# Side-chain chemistry at a nanobody interface with a single-stranded DNA-binding protein

A surface that mixes exposed hydrocarbon with charged and polar groups poses a double problem: a binder must cover the greasy parts while replacing the water it strips from the polar ones. The site studied here, on a single-stranded DNA-binding protein from Morganellaceae (possibly one domain of it), was such a surface, formed by a helix and neighbouring strands and loops. All structures and binding outcomes were computational predictions, and none was measured.

Target sequence: MNKLEMRKAKSIRITTSGTVIKAPERVKTATGKVMATMTIQAESDKRSPYPLKMVAFDINALELMTCQKGNKVTATGRYEWFNGYQLTGAQIVAG

Starting nanobody: QVQLVETGGGLVQAGGSLRLSCAASGNISRLLTLGWYRQAPGKQRELVAAINSIGFRAYADSVQGRFTISRDNAKNAVYLQMNSLTPEDTAVYFCNAREKATSRDYPRKDYWGQGTQVTVSS

Predicted starting complex, target first:
């Protein structure tokens, strides 16, 4: 995948489903903004299920914090690479 | 349906305090968060504060340390204590309730109160 294709993939919003494999955690930010992260084993039609880190802010972070390891969730967000696949601006749409 | 009724707005001098209240009624068992948004003239509605079902709170950076959200589960009410008010806090404040996501085929729903005006004079 060339750099242009990587940039297009980075900007794509996706909806994906998976099972929570790392419980949600509040993350300290430099600005004091409320942030939470959670990892799911994401389903894919193009590859084996894979770990996908979800990053959510503010009200969406509060929603993430109600999840538990083993829950099956569906979420939307920007699909990006930051030392691993990440769904940035994540919002749970089913769970 | 969920109904939200706001009270407590008004006019206050800079440096003053106000307490907003929001009572929730109806089919409230599916609510995940309760909170407050505000909208000033010519601006987009923005989150001010929210609290989730397990007690975690979020605040806008601009109100951190000055505003406190709290919840009374027995009364199904949420409160916003606003201290050290400035003219920049002048806005219509809306109570918000957000449902749990239930399935990937059913979009979750937000509910809104009618809004209450807060005006902070210098």

Numbering is sequential along each chain rather than by an antibody scheme, and mutations always refer to the binder. In the starting model, all three CDR loops met the target helix spanning Ile59 to Thr66, while CDR3 also reached the strand carrying target Ile92 to Ala94. Each mutant was made from the running best and compared with it.

## Polar contacts along the helix

N52G/R108Y ranked far worse than the starting design. In CDR2, Asn52 had hydrogen-bonded to the backbone of target Leu62 and packed against Leu62 and Thr66. In CDR3, Arg108 had formed a salt bridge with target Glu63 and a hydrogen bond to the Ile92 backbone. The mutant could not be placed reliably, and either the missing amide or the missing charge might have been responsible.

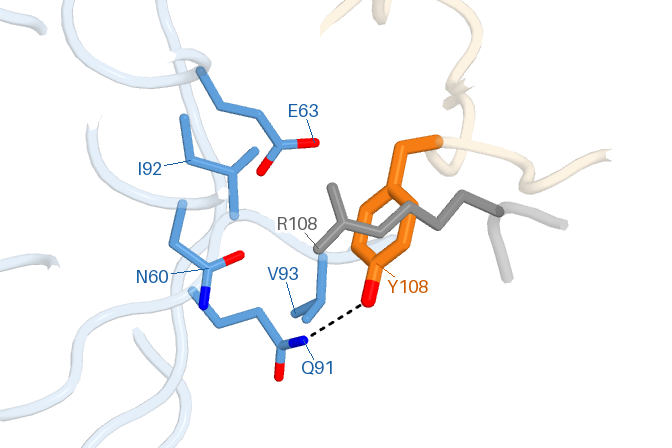
R108Y near target Glu63, Ile92 and Val93, with the old side chain gray, the new one orange and target residues blue. In every panel, a dashed line is a polar contact in that particular model; a bond that most other predictions lack is treated as absent in the text.

R98L/S103I, both in CDR3, ranked worse. Arg98 had rested against target Ile59, whereas Ser103 only grazed Val93 and Ala94. No dependable pose emerged, but leucine would have removed a positive charge from the vicinity of target Glu63, a plausible cost.

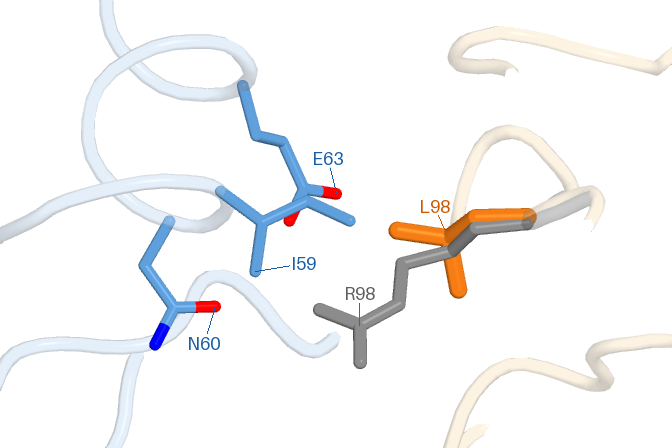
R98L, laid onto the earlier design's pose, beside target Ile59, Asn60 and Glu63.

F56M/K100R ranked better and became the running best. In CDR2, Phe56 had packed only against target Met65; the flexible methionine also reached Arg26 and Leu62. In CDR3, Lys100 had lacked a steady partner, but arginine hydrogen-bonded to target Thr66 and the Gly95 backbone. Either gain could have outweighed the accompanying loss of packing between binder Leu32 and target Thr66.

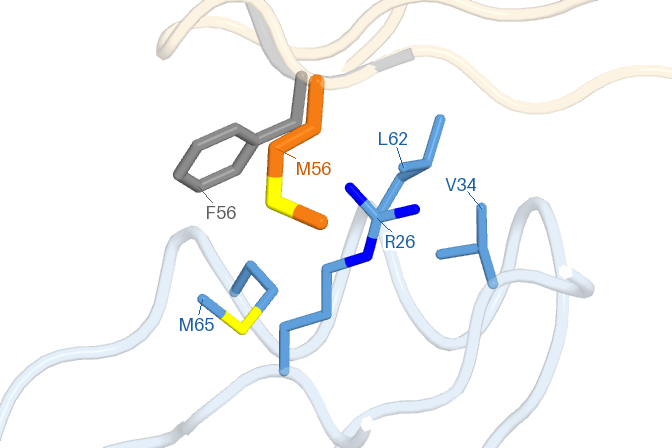
F56M among target Arg26, Val34, Leu62 and Met65.

## CDR2 and the hydrophobic face of the helix

A50F/I54F ranked far worse. These CDR2 residues had packed against the helix, Ala50 on target Ile59 and Ile54 on Met65. The mutant had no reliable pose, which suggested that at least one aromatic ring was too large for its place.

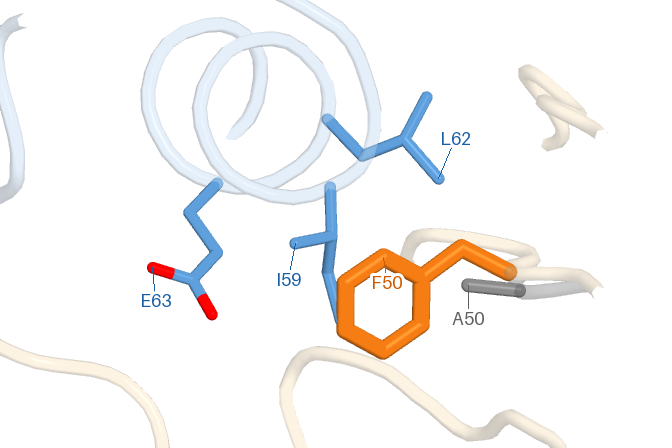
A50F, laid onto the earlier design's pose, near target Ile59, Leu62 and Glu63.

N52S/I54L ranked worse. Serine still touched target Leu62 but lost asparagine's backbone hydrogen bond and its packing on Thr66, probably because it was too short. Leu54 only brushed target Met65, and renewed contact between binder Leu32 and target Thr66 did not compensate.

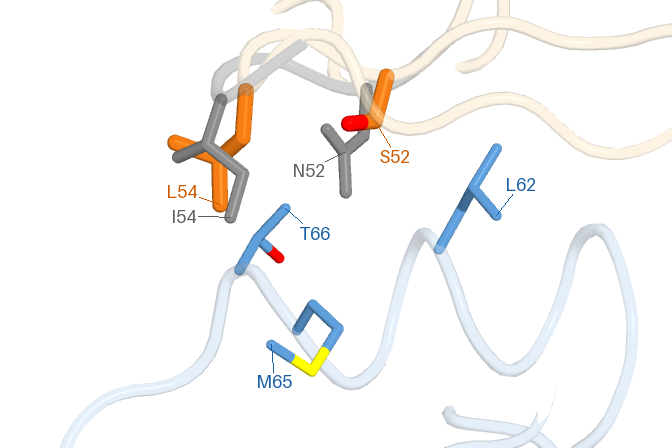
N52S/I54L beside target Leu62, Met65 and Thr66.

A58Y/Y106R ranked about level with the running best and was not kept. Binder Ala58, in CDR2, had packed against target Val34, Asp58 and Leu62; tyrosine retained all but Val34. In CDR3, position 106 merely exchanged a glancing contact with target Ala94 for one with Val93.

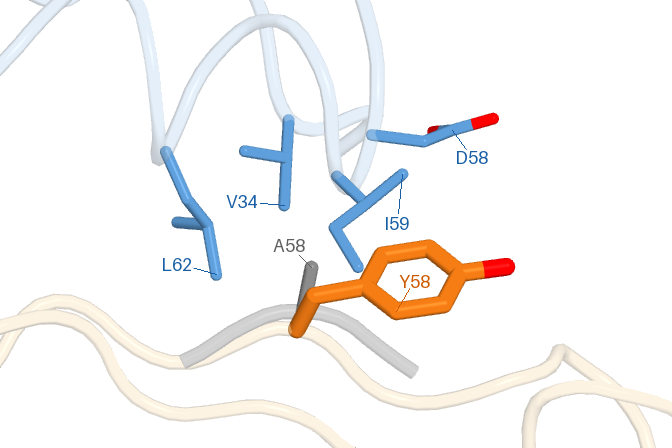
A58Y near target Val34, Asp58 and Leu62.

N52I/R98Y ranked far worse. Isoleucine could not reproduce the side-chain hydrogen bond from Asn52 to target Leu62, nor could tyrosine supply the salt bridge that Arg98 made with Glu63 in the running best. With no trustworthy pose, the loss of these polar links remained a likely but unconfirmed explanation.

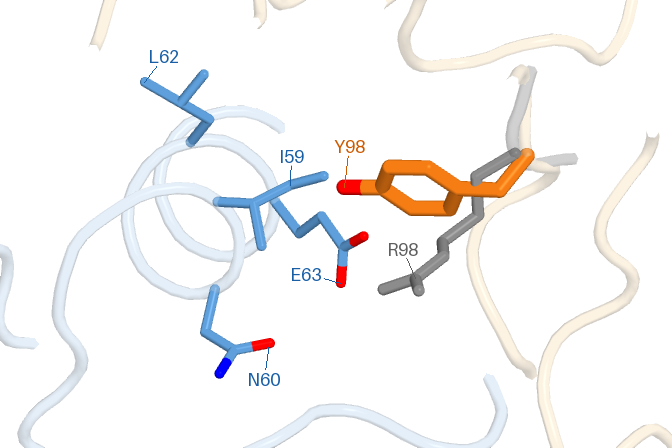
R98Y, laid onto the earlier design's pose, near target Ile59, Asn60 and Glu63.

## Between the helix and the strands

L32R/R104T ranked better and was carried forward. In CDR1, Leu32 had hardly touched target Thr66, whereas arginine packed against it and hydrogen-bonded both to it and to the Gly95 backbone. A long side chain tipped with donors appeared to suit this polar spot. In CDR3, Arg104 had made no lasting contact, but threonine packed on target Lys72 and Val73 and formed a backbone hydrogen bond with Thr74. The two contributions could not be separated.

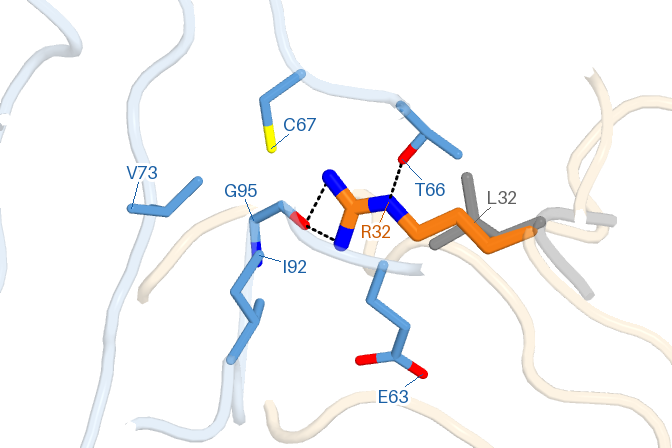
L32R near target Glu63, Thr66 and Gly95.

T33V/A101T also ranked better, giving a new running best. In CDR1, Thr33 had touched target Ile59 alone; valine, similar in shape but nonpolar, also packed on Leu62 and Glu63. In CDR3, position 101 traded packing on target Ala94 for a hydrogen bond to the Gly95 backbone, and binder Arg32 gained a salt bridge with Glu63. Together the mutations seemed to match hydrocarbon to the helix and a hydroxyl to exposed backbone.

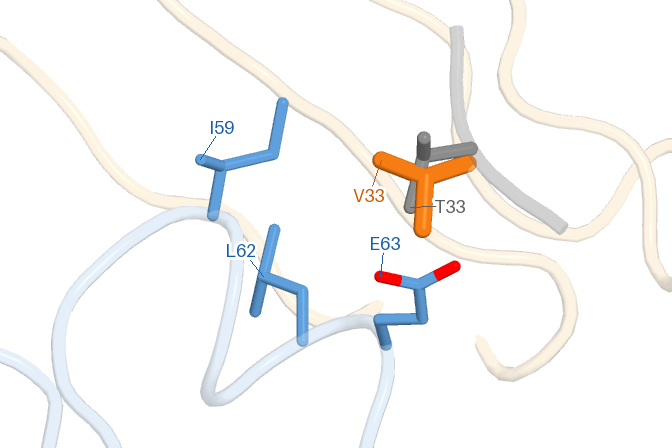
T33V against target Ile59, Leu62 and Glu63.

## Around target Ile59 and Leu62

A50T/I54V ranked far worse. Thr50 kept alanine's contact with target Ile59 and added Leu62, but binder Val33 and Ala58 both lost their packing on Leu62. Position 54 barely reached target Met65 before or after. The branched threonine may therefore have gained its contact by disturbing its neighbours' fit.

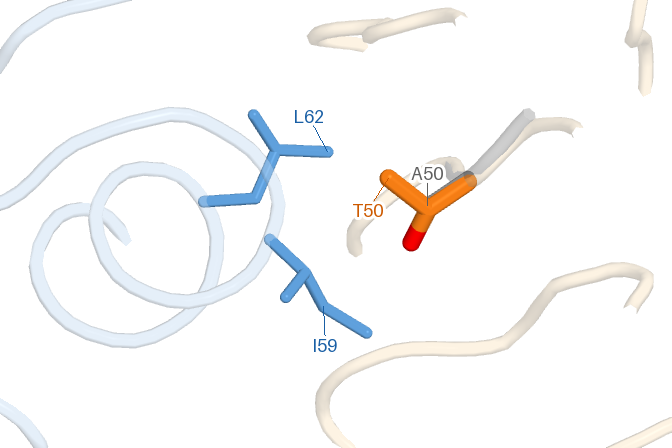
A50T beside target Ile59 and Leu62.

A50V/R98V likewise ranked far worse, and no convincing pose was found. Valine added bulk where Ala50 met target Ile59. It also replaced Arg98, which by then packed on Ile59, hydrogen-bonded to Asn60 and paired with Glu63, roles that a short hydrocarbon could not all fill.

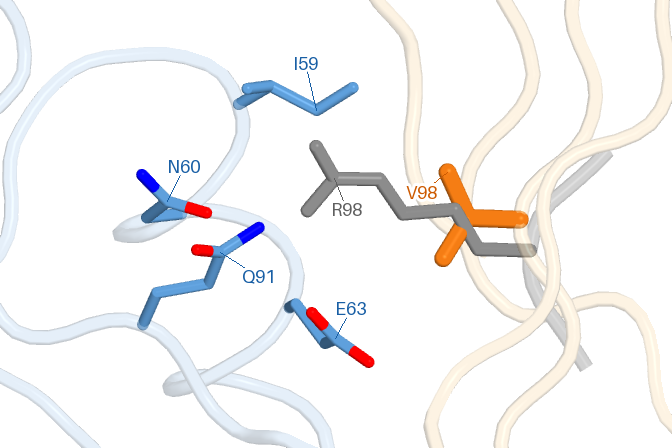
R98V near target Ile59, Asn60 and Glu63.

For A50L/R100E the ranking was again far worse, with the binder's placement uncertain. Arg100 now only skimmed target Asn71 and Gly95, so little direct contact was at stake, although glutamate might have been repelled by target Glu63. Crowding of target Ile59 by Leu50 would fit the other replacements of Ala50, though none was tested alone.

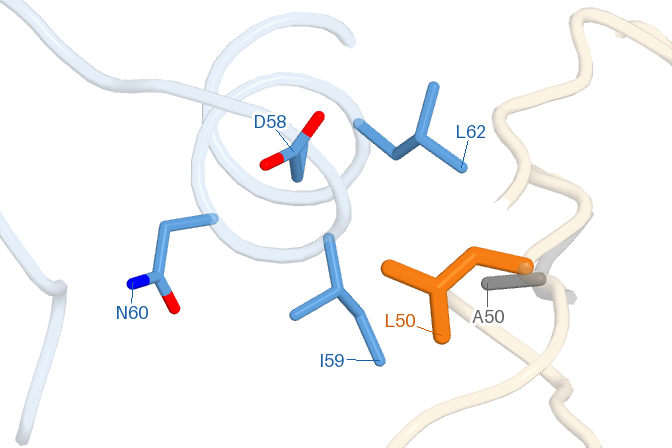
A50L, laid onto the earlier design's pose, near target Asp58, Ile59 and Leu62.

A58V/R100K left the ranking essentially unchanged and was not adopted. Val58 preserved alanine's packing on target Val34, Asp58 and Leu62, while Lys100 kept the positive charge and a faint contact with target Gly95. Position 58 thus appeared to have spare room.

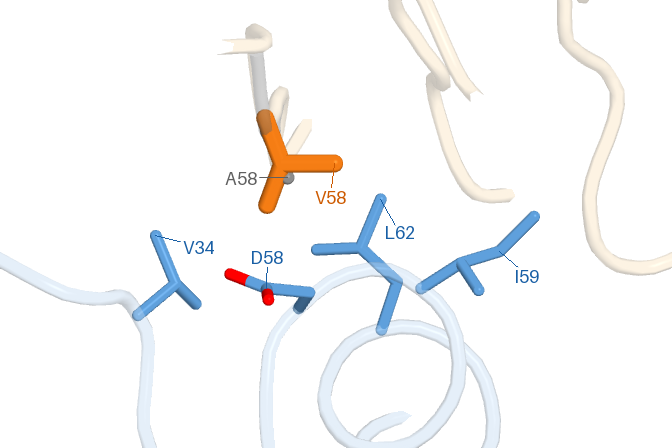
A58V against target Val34, Asp58 and Leu62.

## CDR3 and the edges of the site

R100F/T101S ranked worse. Phe100 packed on target Glu63 and Ile92, and Ser101 bonded to Gly95 through its own backbone. Binder Arg98 gained packing on Glu63, and binder Thr102 engaged target Asn71 and Lys72. However, binder Arg32 lost its packing and salt bridge with Glu63 and its hydrogen bond to Gly95. The ring may have displaced that arginine, trading well-matched polar contacts for less useful ones.

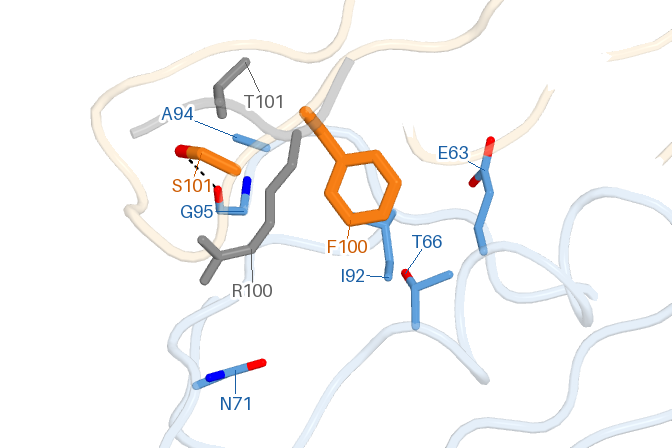
R100F/T101S near target Glu63, Ile92 and Gly95.

M56L/T104V also ranked worse. Leucine kept target Met65 but lost methionine's reach to Arg26 and Leu62. Val104 packed on target Thr74, without threonine's backbone hydrogen bond or its packing on Lys72 and Val73, and binder Arg32 lost its salt bridge with Glu63. Any of these losses could have contributed.

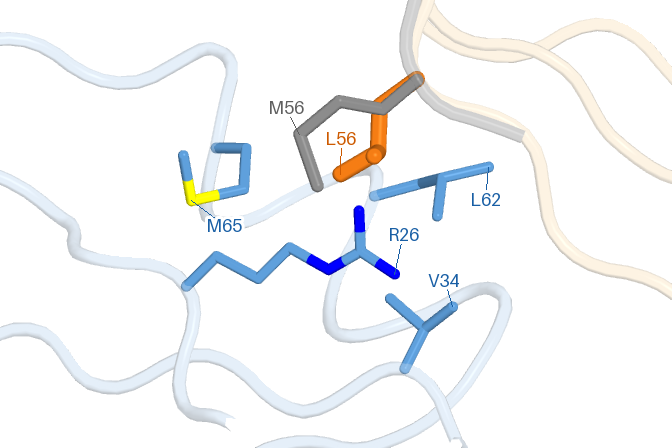
M56L near target Arg26, Leu62 and Met65.

S103T/T104I ranked about the same and was set aside. Position 103 stayed marginal to target Ala94 and Gly95, and framework Tyr37 gained contact with target Ile59. Ile104 retained the packing on target Lys72 and Val73 and the backbone hydrogen bond with Thr74, so the threonine hydroxyl appeared dispensable. The contacts did not explain why valine had behaved differently.

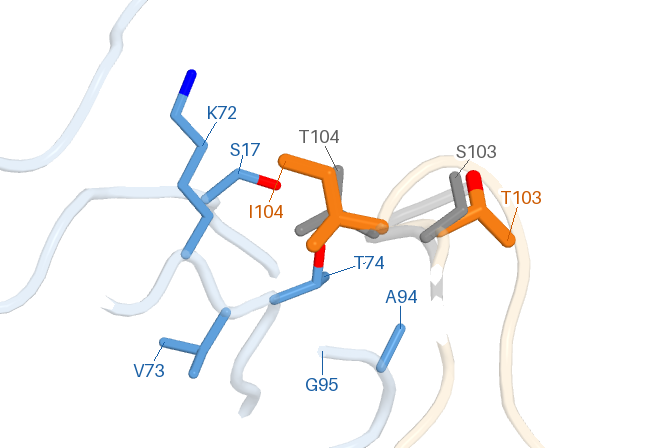
S103T/T104I beside target Lys72, Val73, Thr74, Ala94 and Gly95.

## What the target wants from a binder

The overall best design carried L32R/T33V/F56M/K100R/A101T/R104T. It ranked far better than the start and had a confidently predicted interface.

Final sequence: QVQLVETGGGLVQAGGSLRLSCAASGNISRLRVLGWYRQAPGKQRELVAAINSIGMRAYADSVQGRFTISRDNAKNAVYLQMNSLTPEDTAVYFCNARERTTSTDYPRKDYWGQGTQVTVSS

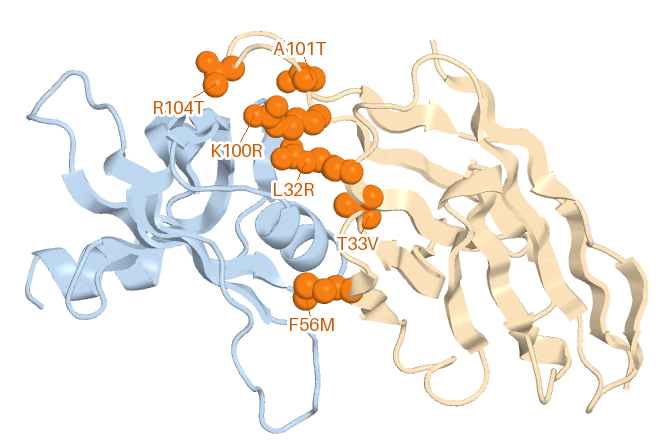
The final complex, with the target pale blue, the binder pale orange and side chains that differ from the start shown as orange spheres.

The predictions favored close nonpolar packing on target Ile59, Leu62 and Met65, supplied by binder Val33, framework Leu47, a small Ala50 and a flexible Met56. Beside this patch, they favored positive charge around target Glu63, from binder Arg32, Arg98 and Arg108. Exposed target backbone was met by donors: Asn52 at Leu62, Arg108 at Ile92, and Arg32 and Thr101 at Gly95. Threonine or isoleucine at binder position 104 extended the interface along target Lys72 to Thr74, while positions 58, 103 and 106 seemed tolerant.

Because mutations came in pairs, the warnings rested on patterns rather than isolated effects. The predictions argued against enlarging Ala50, replacing Asn52, removing the arginines around target Glu63, or putting an acidic or aromatic residue in place of the basic one at binder position 100. They also disfavored new contacts made at the expense of a neighbour's packing or salt bridge.